Our target is a PadR family transcriptional regulator from Bacillota, with this sequence: MAKSSPYESGELTESIFLILLVLTRPTYGYRIMQQLKDMIDDVIVGPATMYTTLKKMKDAGWISEVSEDEGRILYEITQKGQKILLLDYQKKKNVMGLAKAFLEEEQ

We start from this antibody Fv, numbered sequentially along each chain: VH: EVQLVESGGNLVQPGGSLRLSCEVSGFTLSSYRMSWVRQAPGQGLEWLSIIRYAGRTNYAESVKDRFTISRPDSKNTLYLQMNSLRAEDTGTYFCARLDGEVLPSMGVWGQGTTVTVSS VL: DIQMTQSPSSLSASVGDRVTITCQASQDISLFLNWYQQKPGKAPKLLIYGASNLHTGVSSKFSGSGSGTHFTLTISSLQPEDIATYYCQQNDLFTSSFGGGTKVEIK

Folding the sequences together gives this model.
């Protein structure tokens, strides 16, 4: 099993990738789970895991807290986070291209 | 139909002020990032400012502290307030809508409004 | 600040020629590079976004390539309607800068 942290390798989990996508627009932490559920039926990130993940992403400089109001923290992707998101998107796109070649070509 | 229409360009003296408007139609203004871009006569394009979600803004150094971008919630209008105008601010001013959340681009432009700063 | 340098500043070519315009960034901008066409007295028109993606409704005679600091726009067969000034633009979610432009004319 791989043990490297996404924050060290830049290899994003599906959840981290999707959270960064949501945070291309400013979003309150408590609303991120609902937006993921609205986008994808089967997102497996619980409330405690969500806030732990947000802290790690902030500490890595991928997102920032842009305001706080009555305990509600508004998050947004940073320029660093935008680069990370784009790089991982390109990797996923390349993997899908490879998969297409194998699945749609005669062996 | 998506449209952007700039207005408010005028002749103004150095040191003066002017407010440009960009009226939008065919989309919800608050759902997009918006920018102002200018072009001096016979010259290239110069980015001036962006307004992002939740009222967040950024400016080019050339206009920082003199220009203010805004879009009040009750209107379908983007504004550029220009203060302490100088001769080098003369040009055509475009508003542009930014499309895309990962690879942003200025996909929709107005036709521009002309500002002349002259004594 | 990111400076964008376009080459050449102007060019003249024959109808049917393949035309290449280059753009250099002062630092790594990944794929955050767009190309615009502007005809006299008109607003700019988006051609290419994200270095290589053709904007909807734009002729496939336009193509873009590059990443990092070096980018190109190619016009596969120059026609009279392609007489215009072409601009590259670095554009992320926060800031932007344009190249100086390339004026394209027909011999």
């Amino acid at each position: 099993m791989a043990k490297s942290s996404p924050y060290e390798s830049g290899e994003l989990t599906e959840s981290i990738f999707l959270i960064l996508l949501v945070l291309t627009r400013p979003t309150y932490g408590y609303r991120i789970m609902q937006q993921l559920k609205d986008m994808i039926d089967d997102v497996i990130v619980g409330p405690a895991t969500m806030y732990t993940t947000l802290k790690k992403m902030k500490d890595a400089g991928w997102i920032s807290e842009v305001s706080e109001d009555e305990g509600r923290i508004l998050y947004e992707i940073t320029q660093k986070g935008q680069k990370i998101l784009l790089l991982d998107y390109q990797k996923k796109k390349n993997v899908m291209g490879l998969a297409k070649a194998f699945l749609e070509e005669e062996q | 139909e998506v449209q952007l229409v700039e207005s408010g360009g005028n002749l103004v003296q150095p040191g003066g002020s002017l407010r440009l408007s960009c009226e939008v139609s065919g989309f919800t203004l608050s759902s997009y990032r918006m920018s102002w871009v200018r072009q001096a006569p016979g010259q290239g394009l110069e980015w001036l400012s962006i307004i992002r979600y939740a009222g967040r803004t950024n400016y080019a150094e050339s206009v920082k502290d003199r220009f203010t971008i805004s879009r009040p919630d009750s209107k379908n209008t983007l504004y550029l307030q220009m203060n302490s105008l100088r001769a080098e601010d003369t040009g055509t001013y475009f508003c542009a809508r930014l499309d895309g959340e990962v690879l942003p681009s200025m996909g929709v432009w107005g036709q521009g409004t002309t500002v002349t700063v002259s004594s | 600040d990111i400076q964008m340098t376009q080459s050449p500043s102007s060019l003249s070519a024959s109808v049917g020629d393949r035309v290449t315009i280059t753009c250099q960034a002062s630092q790594d901008i990944s794929l955050f590079l767009n190309w615009y066409q502007q005809k006299p007295g008109k607003a700019p028109k988006l051609l290419i976004y994200g270095a290589s993606n053709l904007h909807t409704g734009v002729s496939s005679k336009f193509s873009g390539s590059g990443s990092g600091t070096h980018f190109t726009l190619t016009i596969s067969s120059l026609q009279p309607e392609d007489i215009a000034t072409y601009y590259c633009q670095q554009n992320d979610l926060f800031t932007s800068s344009f190249g100086g432009g390339t004026k394209v004319e027909i011999k």

Every structure and every effect on binding here is computed, not measured.

## Variant 1

Carrying heavy-chain S31D and light-chain L93D/F94N, the binder is predicted to bind far more weakly than the start, our running best. In the start, heavy-chain S31 makes a backbone hydrogen bond to target R25. Light-chain L93 rests on target Q82, with a backbone hydrogen bond too, and light-chain F94 covers target T78 and Q79. The variant has no reliable pose to inspect. Making hydrophobic neighbours small and polar may undo their packing, but we cannot separate the mutations.

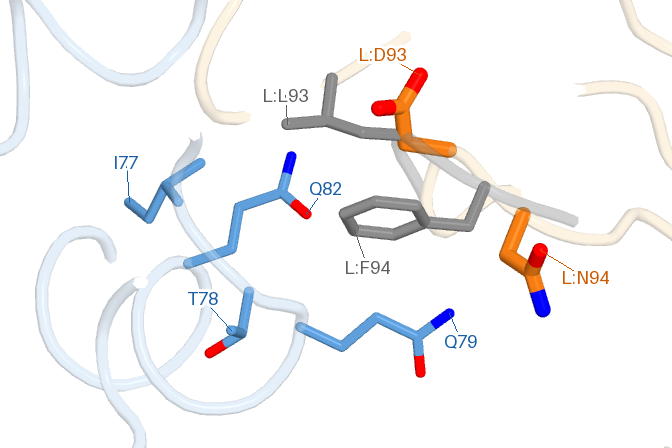
Light-chain L93D/F94N near target T78, Q79 and Q82, with old side chains gray, new ones orange and target residues blue. The close-ups each come from a single predicted structure, whose polar contacts are dashed; the discussion ignores those that don't recur across predictions.

## Variant 2

Next, light-chain N53D: predicted to be on par with the running best. The asparagine has no lasting contact, whereas the aspartate forms a salt bridge with target K93, and light-chain L93 picks up target T24. Why no benefit? Perhaps pairing the charges only repays the cost of stripping away their water. We stay with the start.

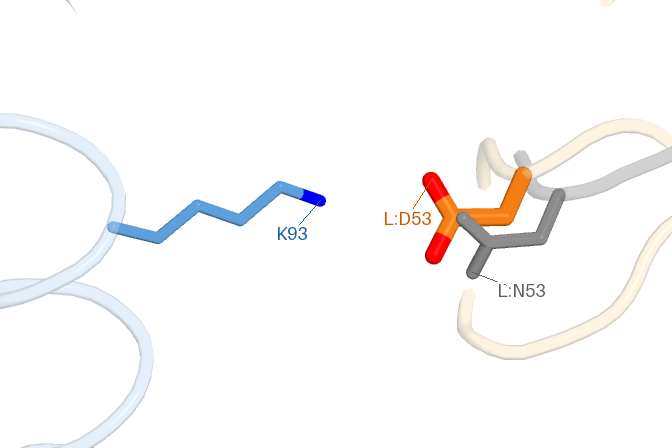
Light-chain N53D beside target K93.

## Variant 3

After light-chain F94V, the predicted affinity is far lower. The phenylalanine lies across target T78 and Q79; with valine, the antibody cannot be placed with any certainty. Valine is hydrophobic too, so that property alone is not enough. Its short, branched side chain probably lacks the reach this surface needs.

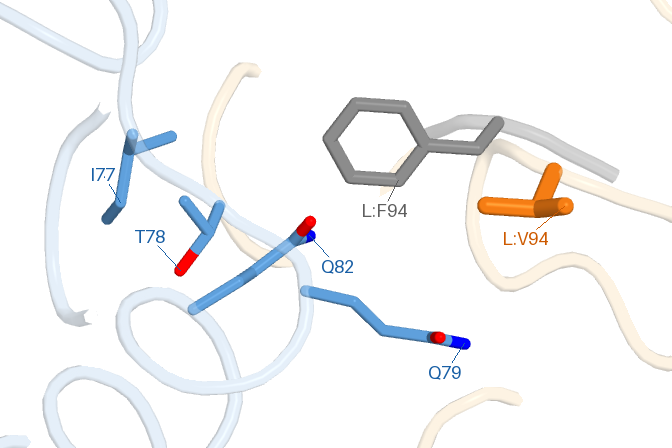
Light-chain F94V with target I77, T78, Q79 and Q82.

## Variant 4

The light-chain L31F/D92Y/L93R variant's computed affinity drops sharply. Beforehand, L31 leans on target Q90, D92 hydrogen-bonds to target Q79, and L93 sits against target Q82. Each replacement is larger, and together they remove a negative charge and add a positive one. Crowding or charge could be responsible, but without a trustworthy pose we cannot tell.

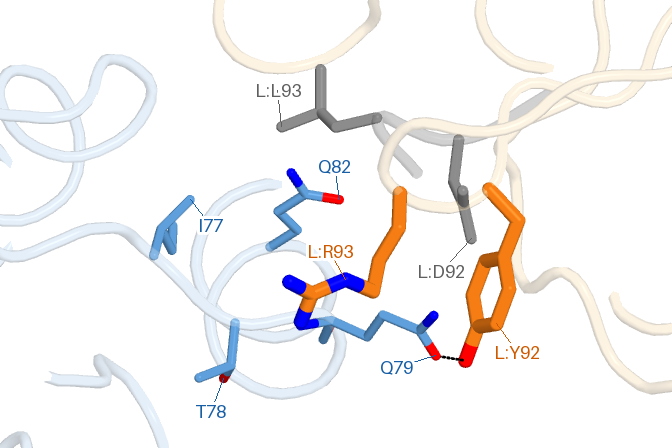
Light-chain D92Y/L93R near target Q79 and Q82.

## Variant 5

With heavy-chain E101D and light-chain F94Y, modelled binding is impaired relative to the running best. The shorter acid still packs against target T24 and R25 and keeps its salt bridge to R25. The tyrosine holds target Q79 but lets go of T78. Heavy-chain A54 also leaves target P26, and light-chain L93 loses its backbone hydrogen bond to target Q82. Either mutation might be nudging the antibody out of position, and we keep neither.

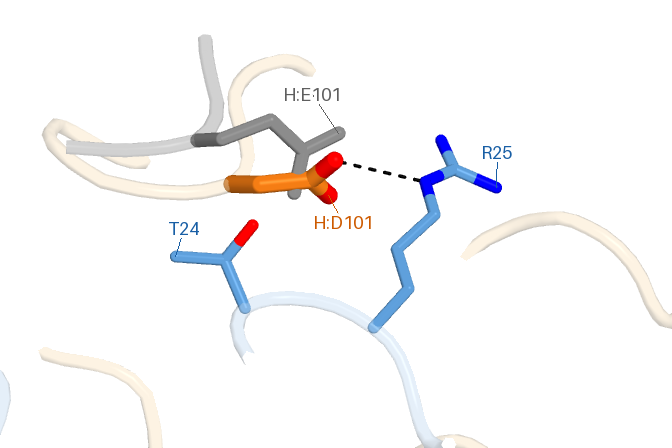
Heavy-chain E101D beside target T24 and R25.

## Variant 6

Now heavy-chain Y53F with light-chain L31H/N53D: a better predicted binder than the running best. Without its hydroxyl, the heavy-chain ring gives up a hydrogen bond to target R25 but still lies against R25 and P26. Light-chain H31 takes over the leucine's contact with target Q90, and D53 pairs with target K93. Elsewhere, light-chain L93 gains target T24, and light-chain F94 gains target I77.

Remember that N53D alone makes little difference, so the gain presumably involves the other mutations or the combination. We carry all three forward.

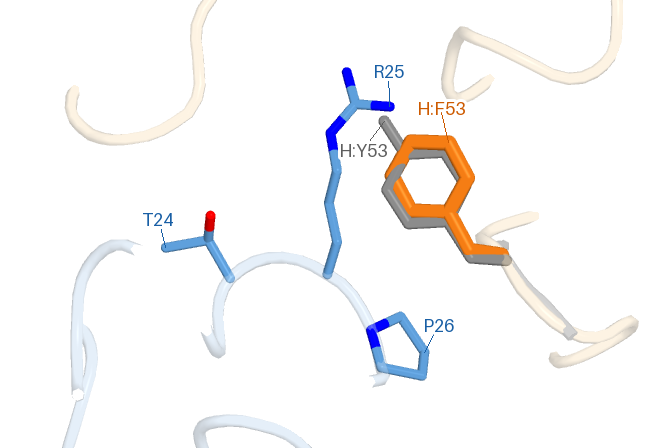
Heavy-chain Y53F with target T24, R25 and P26.

## Variant 7

After heavy-chain P104L, the expected affinity is much lower than that of our new running best. The proline only grazes target Q82, yet with leucine no dependable pose emerges. Contacts do not explain this. Proline restricts the backbone, so it may be holding the third heavy-chain loop in shape.

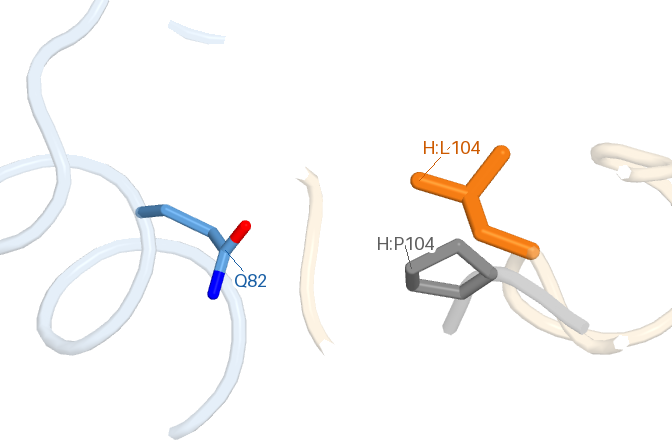
Heavy-chain P104L near target Q82.

## Variant 8

The light-chain H31R/F32W variant's predicted affinity decreases. Arginine keeps the histidine's packing with target Q90 and adds a hydrogen bond, but it also brings a positive charge close to target K93. Tryptophan covers target Q82, K83 and L86, just as phenylalanine does. Repulsion or extra bulk may outweigh the new bond.

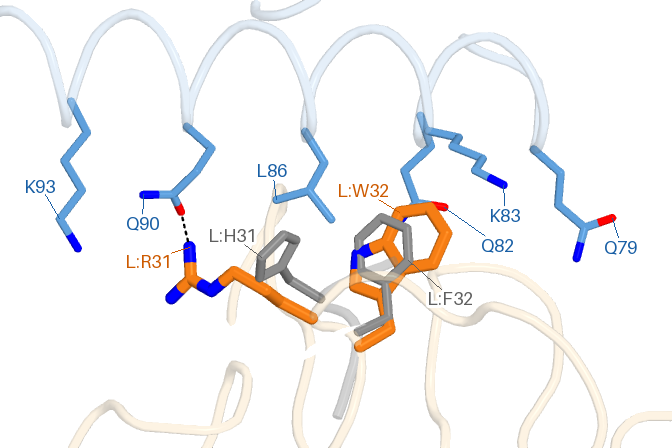
Light-chain H31R/F32W among target Q82, K83, L86, Q90 and K93.

## Variant 9

Carrying heavy-chain R33H and light-chain L93N, the binder is severely impaired in predicted binding. In the running best, that arginine hydrogen-bonds to the backbone of target T24, while the leucine touches T24 and Q82 and makes a backbone hydrogen bond to Q82. The new placement is too uncertain to read. Histidine lacks arginine's length, asparagine lacks leucine's greasy surface, and either loss could matter.

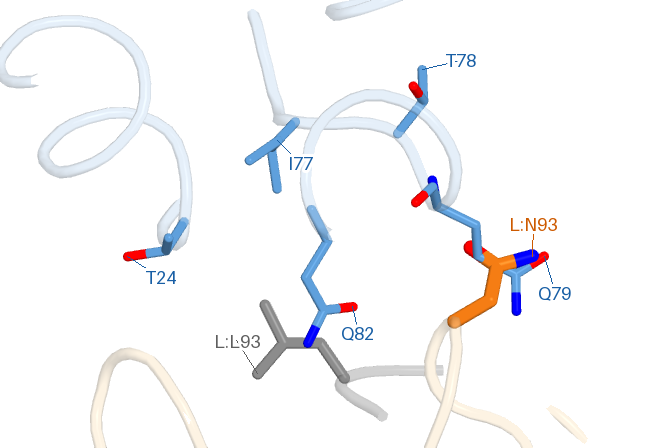
Light-chain L93N, laid onto the earlier design's pose, near target T24 and Q82.

## Variant 10

Heavy-chain S31K/E101R with light-chain H31V: predicted to be a far poorer binder, with no credible pose. Look at what is being replaced. Heavy-chain E101 hydrogen-bonds to target T24 and forms a salt bridge with R25, heavy-chain S31 also bonds to R25, and light-chain H31 meets target Q90. Putting positive charges around the target's arginine is a plausible culprit, although this variant does not isolate it.

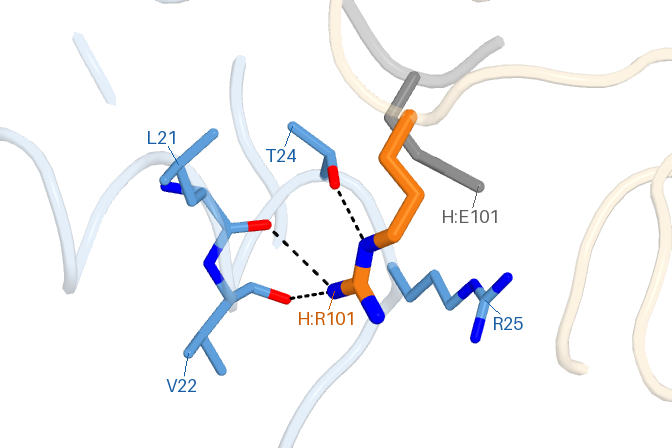
Heavy-chain E101R with target L21, V22, T24 and R25.

## Variant 11

After light-chain F32Q, the computed affinity is higher. Phenylalanine packs against target Q82, K83 and L86, while glutamine keeps only L86, so the contacts alone do not account for the gain. Perhaps a flexible, polar side chain sits more comfortably than a ring beside the target's glutamine and lysine. This mutation comes alone, so it earns the credit, and it joins the running best.

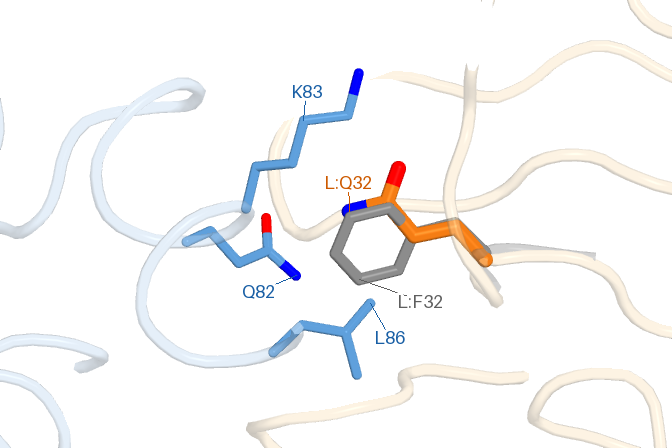
Light-chain F32Q beside target Q82, K83 and L86.

## Variant 12

With heavy-chain R56Y and light-chain D28G/D53T, the modelled affinity falls steeply. In the running best, heavy-chain R56 lies on target V66 and pairs with E76. Light-chain D28 has a backbone hydrogen bond to target K83, and light-chain D53 pairs with target K93. We get no reliable structure afterwards. Removing complementary charges may be the cost, and glycine may also loosen its loop.

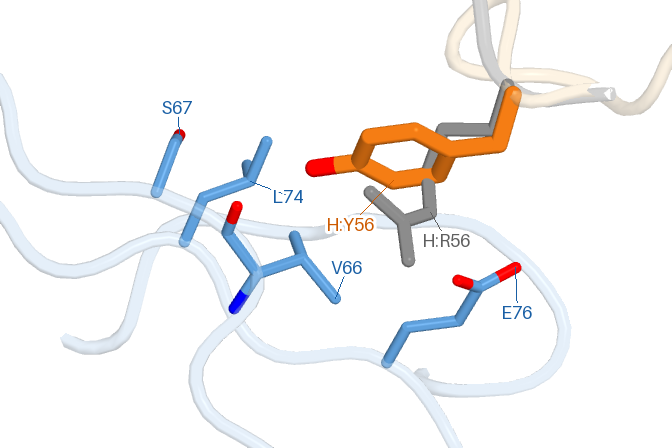
Heavy-chain R56Y, superimposed on the earlier design's pose, near target V66 and E76.

## Variant 13

Carrying light-chain D92N, the binder is expected to bind less well than the running best. The aspartate hydrogen-bonds to target Q79, but the asparagine merely brushes Q79 and Q82. Light-chain D28 loses its bond to target K83, and heavy-chain R33 comes near the like-charged target R25, though light-chain S30 does gain target L86. Since size hardly changes, we can infer that the carboxylate is the better partner for the target's glutamine.

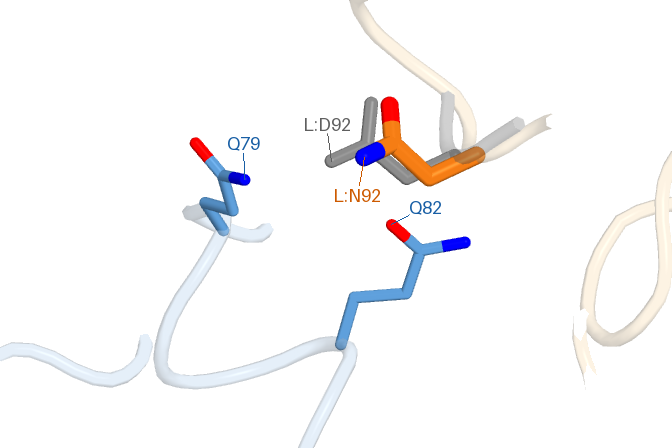
Light-chain D92N with target Q79 and Q82.

## Variant 14

Heavy-chain F53T with light-chain S30T: a poorer binder, by prediction. On the heavy chain, threonine keeps target R25 but loses the ring's contact with P26, and R33 again approaches target R25. On the light chain, threonine packs against target K83 and L87, which serine only skims. Aromatic rings stack well on proline, so that loss may outweigh the added packing, though neither mutation is tested alone.

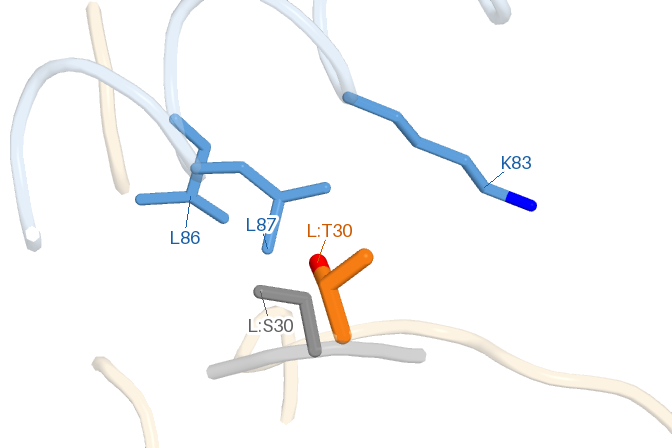
Light-chain S30T near target K83, L86 and L87.

## Variant 15

After heavy-chain F53I and light-chain L93Y, the predicted affinity is lower. Isoleucine preserves the contacts with target R25 and P26. Tyrosine, however, scarcely meets target T24 and Q82, where leucine packs and makes its backbone bond. Heavy-chain R52 and R56 lose their salt bridges to target E76, which pairs with heavy-chain R33 instead, and heavy-chain E101 stops packing against target T24. A poorly fitting side chain may be shifting the whole interface.

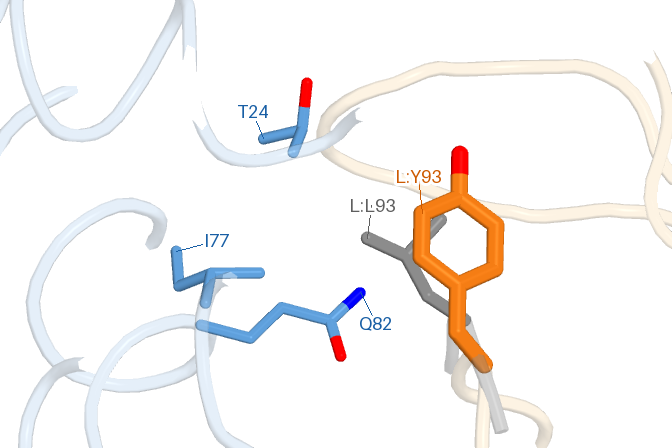
Light-chain L93Y with target T24, I77 and Q82.

## Variant 16

The heavy-chain R33K variant's computed affinity decreases greatly. Arginine hydrogen-bonds to the backbone of target T24, whereas lysine finds no stable partner on the target, and heavy-chain E101 loses its packing against T24 as well. Notice that the charge is unchanged. What seems to matter is arginine's reach and the geometry of its hydrogen-bonding head.

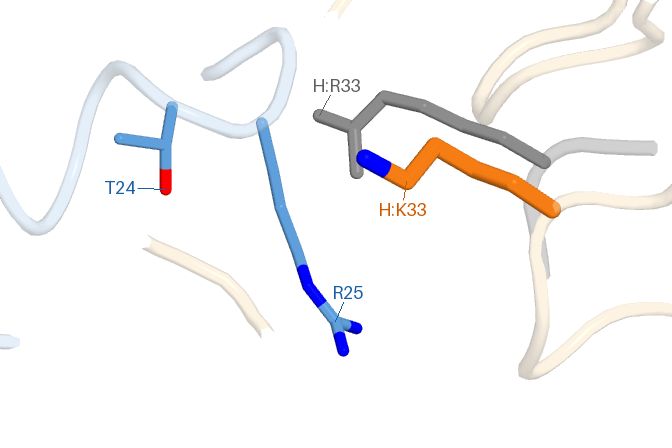
Heavy-chain R33K beside target T24 and R25.

## Variant 17

With light-chain D92L/L93F, modelled binding is far weaker than in the running best. Leucine cannot make the aspartate's hydrogen bond to target Q79. Phenylalanine keeps target T24 and Q82 and even adds I77, but the backbone bond to Q82 disappears, as does the packing of heavy-chain E101 on target T24. Extra hydrophobic contact apparently cannot replace these polar interactions.

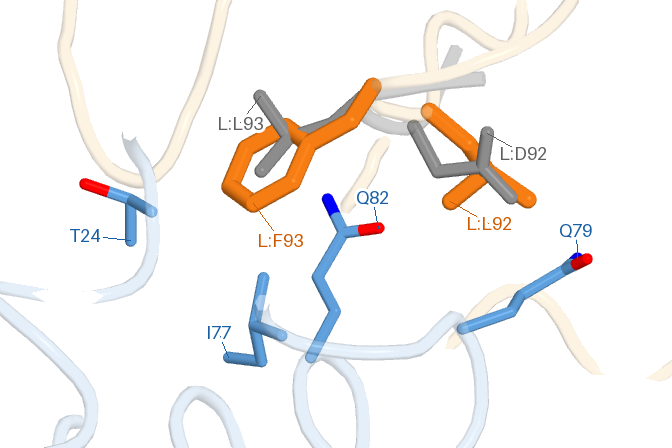
Light-chain D92L/L93F among target T24, I77, Q79 and Q82.

## Variant 18

Light-chain N91T/F94M: predicted to bind better than the running best. Neither residue at position 91 has a lasting contact with the target. Methionine gives up the phenylalanine's contact with target I77 but keeps T78 and Q79. Meanwhile, light-chain D92 now packs against target Q79, and light-chain T95 hydrogen-bonds to it. A long, flexible side chain may let the loop settle around that glutamine, or T91 may reshape the loop from behind. We keep both mutations.

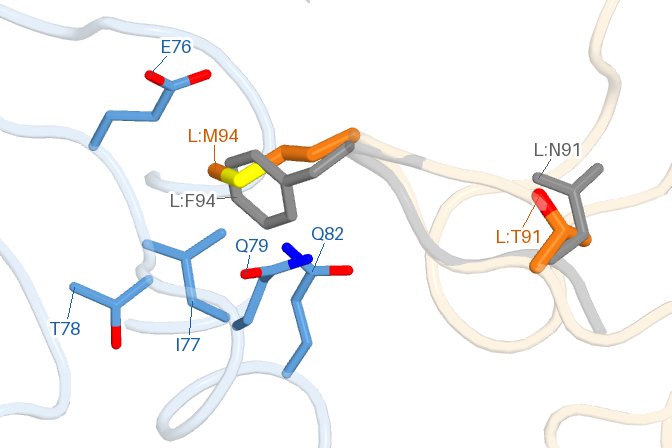
Light-chain N91T/F94M near target I77, T78 and Q79.

## What this target wants

The overall best, then, is variant 18, carrying heavy-chain Y53F and light-chain L31H/F32Q/N53D/N91T/F94M. It is predicted to bind far better than the start, with a confidently modelled interface.

Here is its sequence: VH: EVQLVESGGNLVQPGGSLRLSCEVSGFTLSSYRMSWVRQAPGQGLEWLSIIRFAGRTNYAESVKDRFTISRPDSKNTLYLQMNSLRAEDTGTYFCARLDGEVLPSMGVWGQGTTVTVSS VL: DIQMTQSPSSLSASVGDRVTITCQASQDISHQLNWYQQKPGKAPKLLIYGASDLHTGVSSKFSGSGSGTHFTLTISSLQPEDIATYYCQQTDLMTSSFGGGTKVEIK

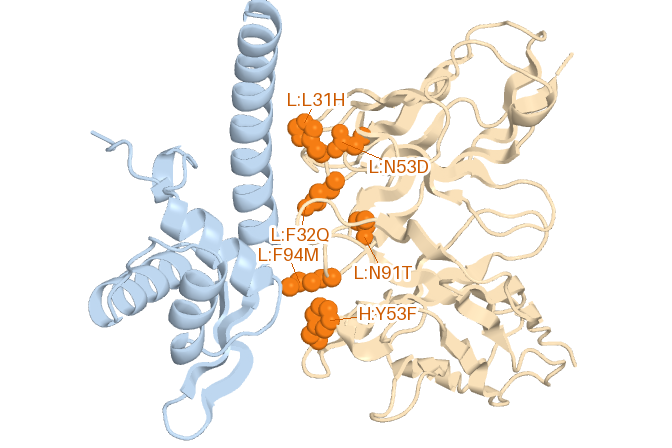
The final complex, with the target pale blue, the binder pale orange and side chains that differ from the start as orange spheres.

So what do the predictions favor? Around target T24, R25 and P26, they favor a heavy chain with arginine at 33, glutamate at 101 and an aromatic ring at 53, although only the arginine is tested in isolation. Heavy-chain R52 and R56 pair with target E76, heavy-chain V102 and L103 cover target L86, and the neighbouring proline at 104 is favored despite its faint contact.

On the light chain, the predictions favor aspartate at 92 for target Q79, leucine at 93 for target T24 and Q82, and a hydrophobic side chain with reach at 94, methionine or phenylalanine. Glutamine is preferred to phenylalanine at 32. Histidine at 31 and aspartate at 53 fit beside target Q90 and K93, though neither is shown to help alone.

They argue against positive charge added near target R25 or K93, against shortening light-chain 94 and, in combined mutations, against bulky or polar replacements at light-chain 93. Even conservative swaps can break the hydrogen bonds to target T24 and Q79, and the predictions favor preserving those bonds over simply adding contact.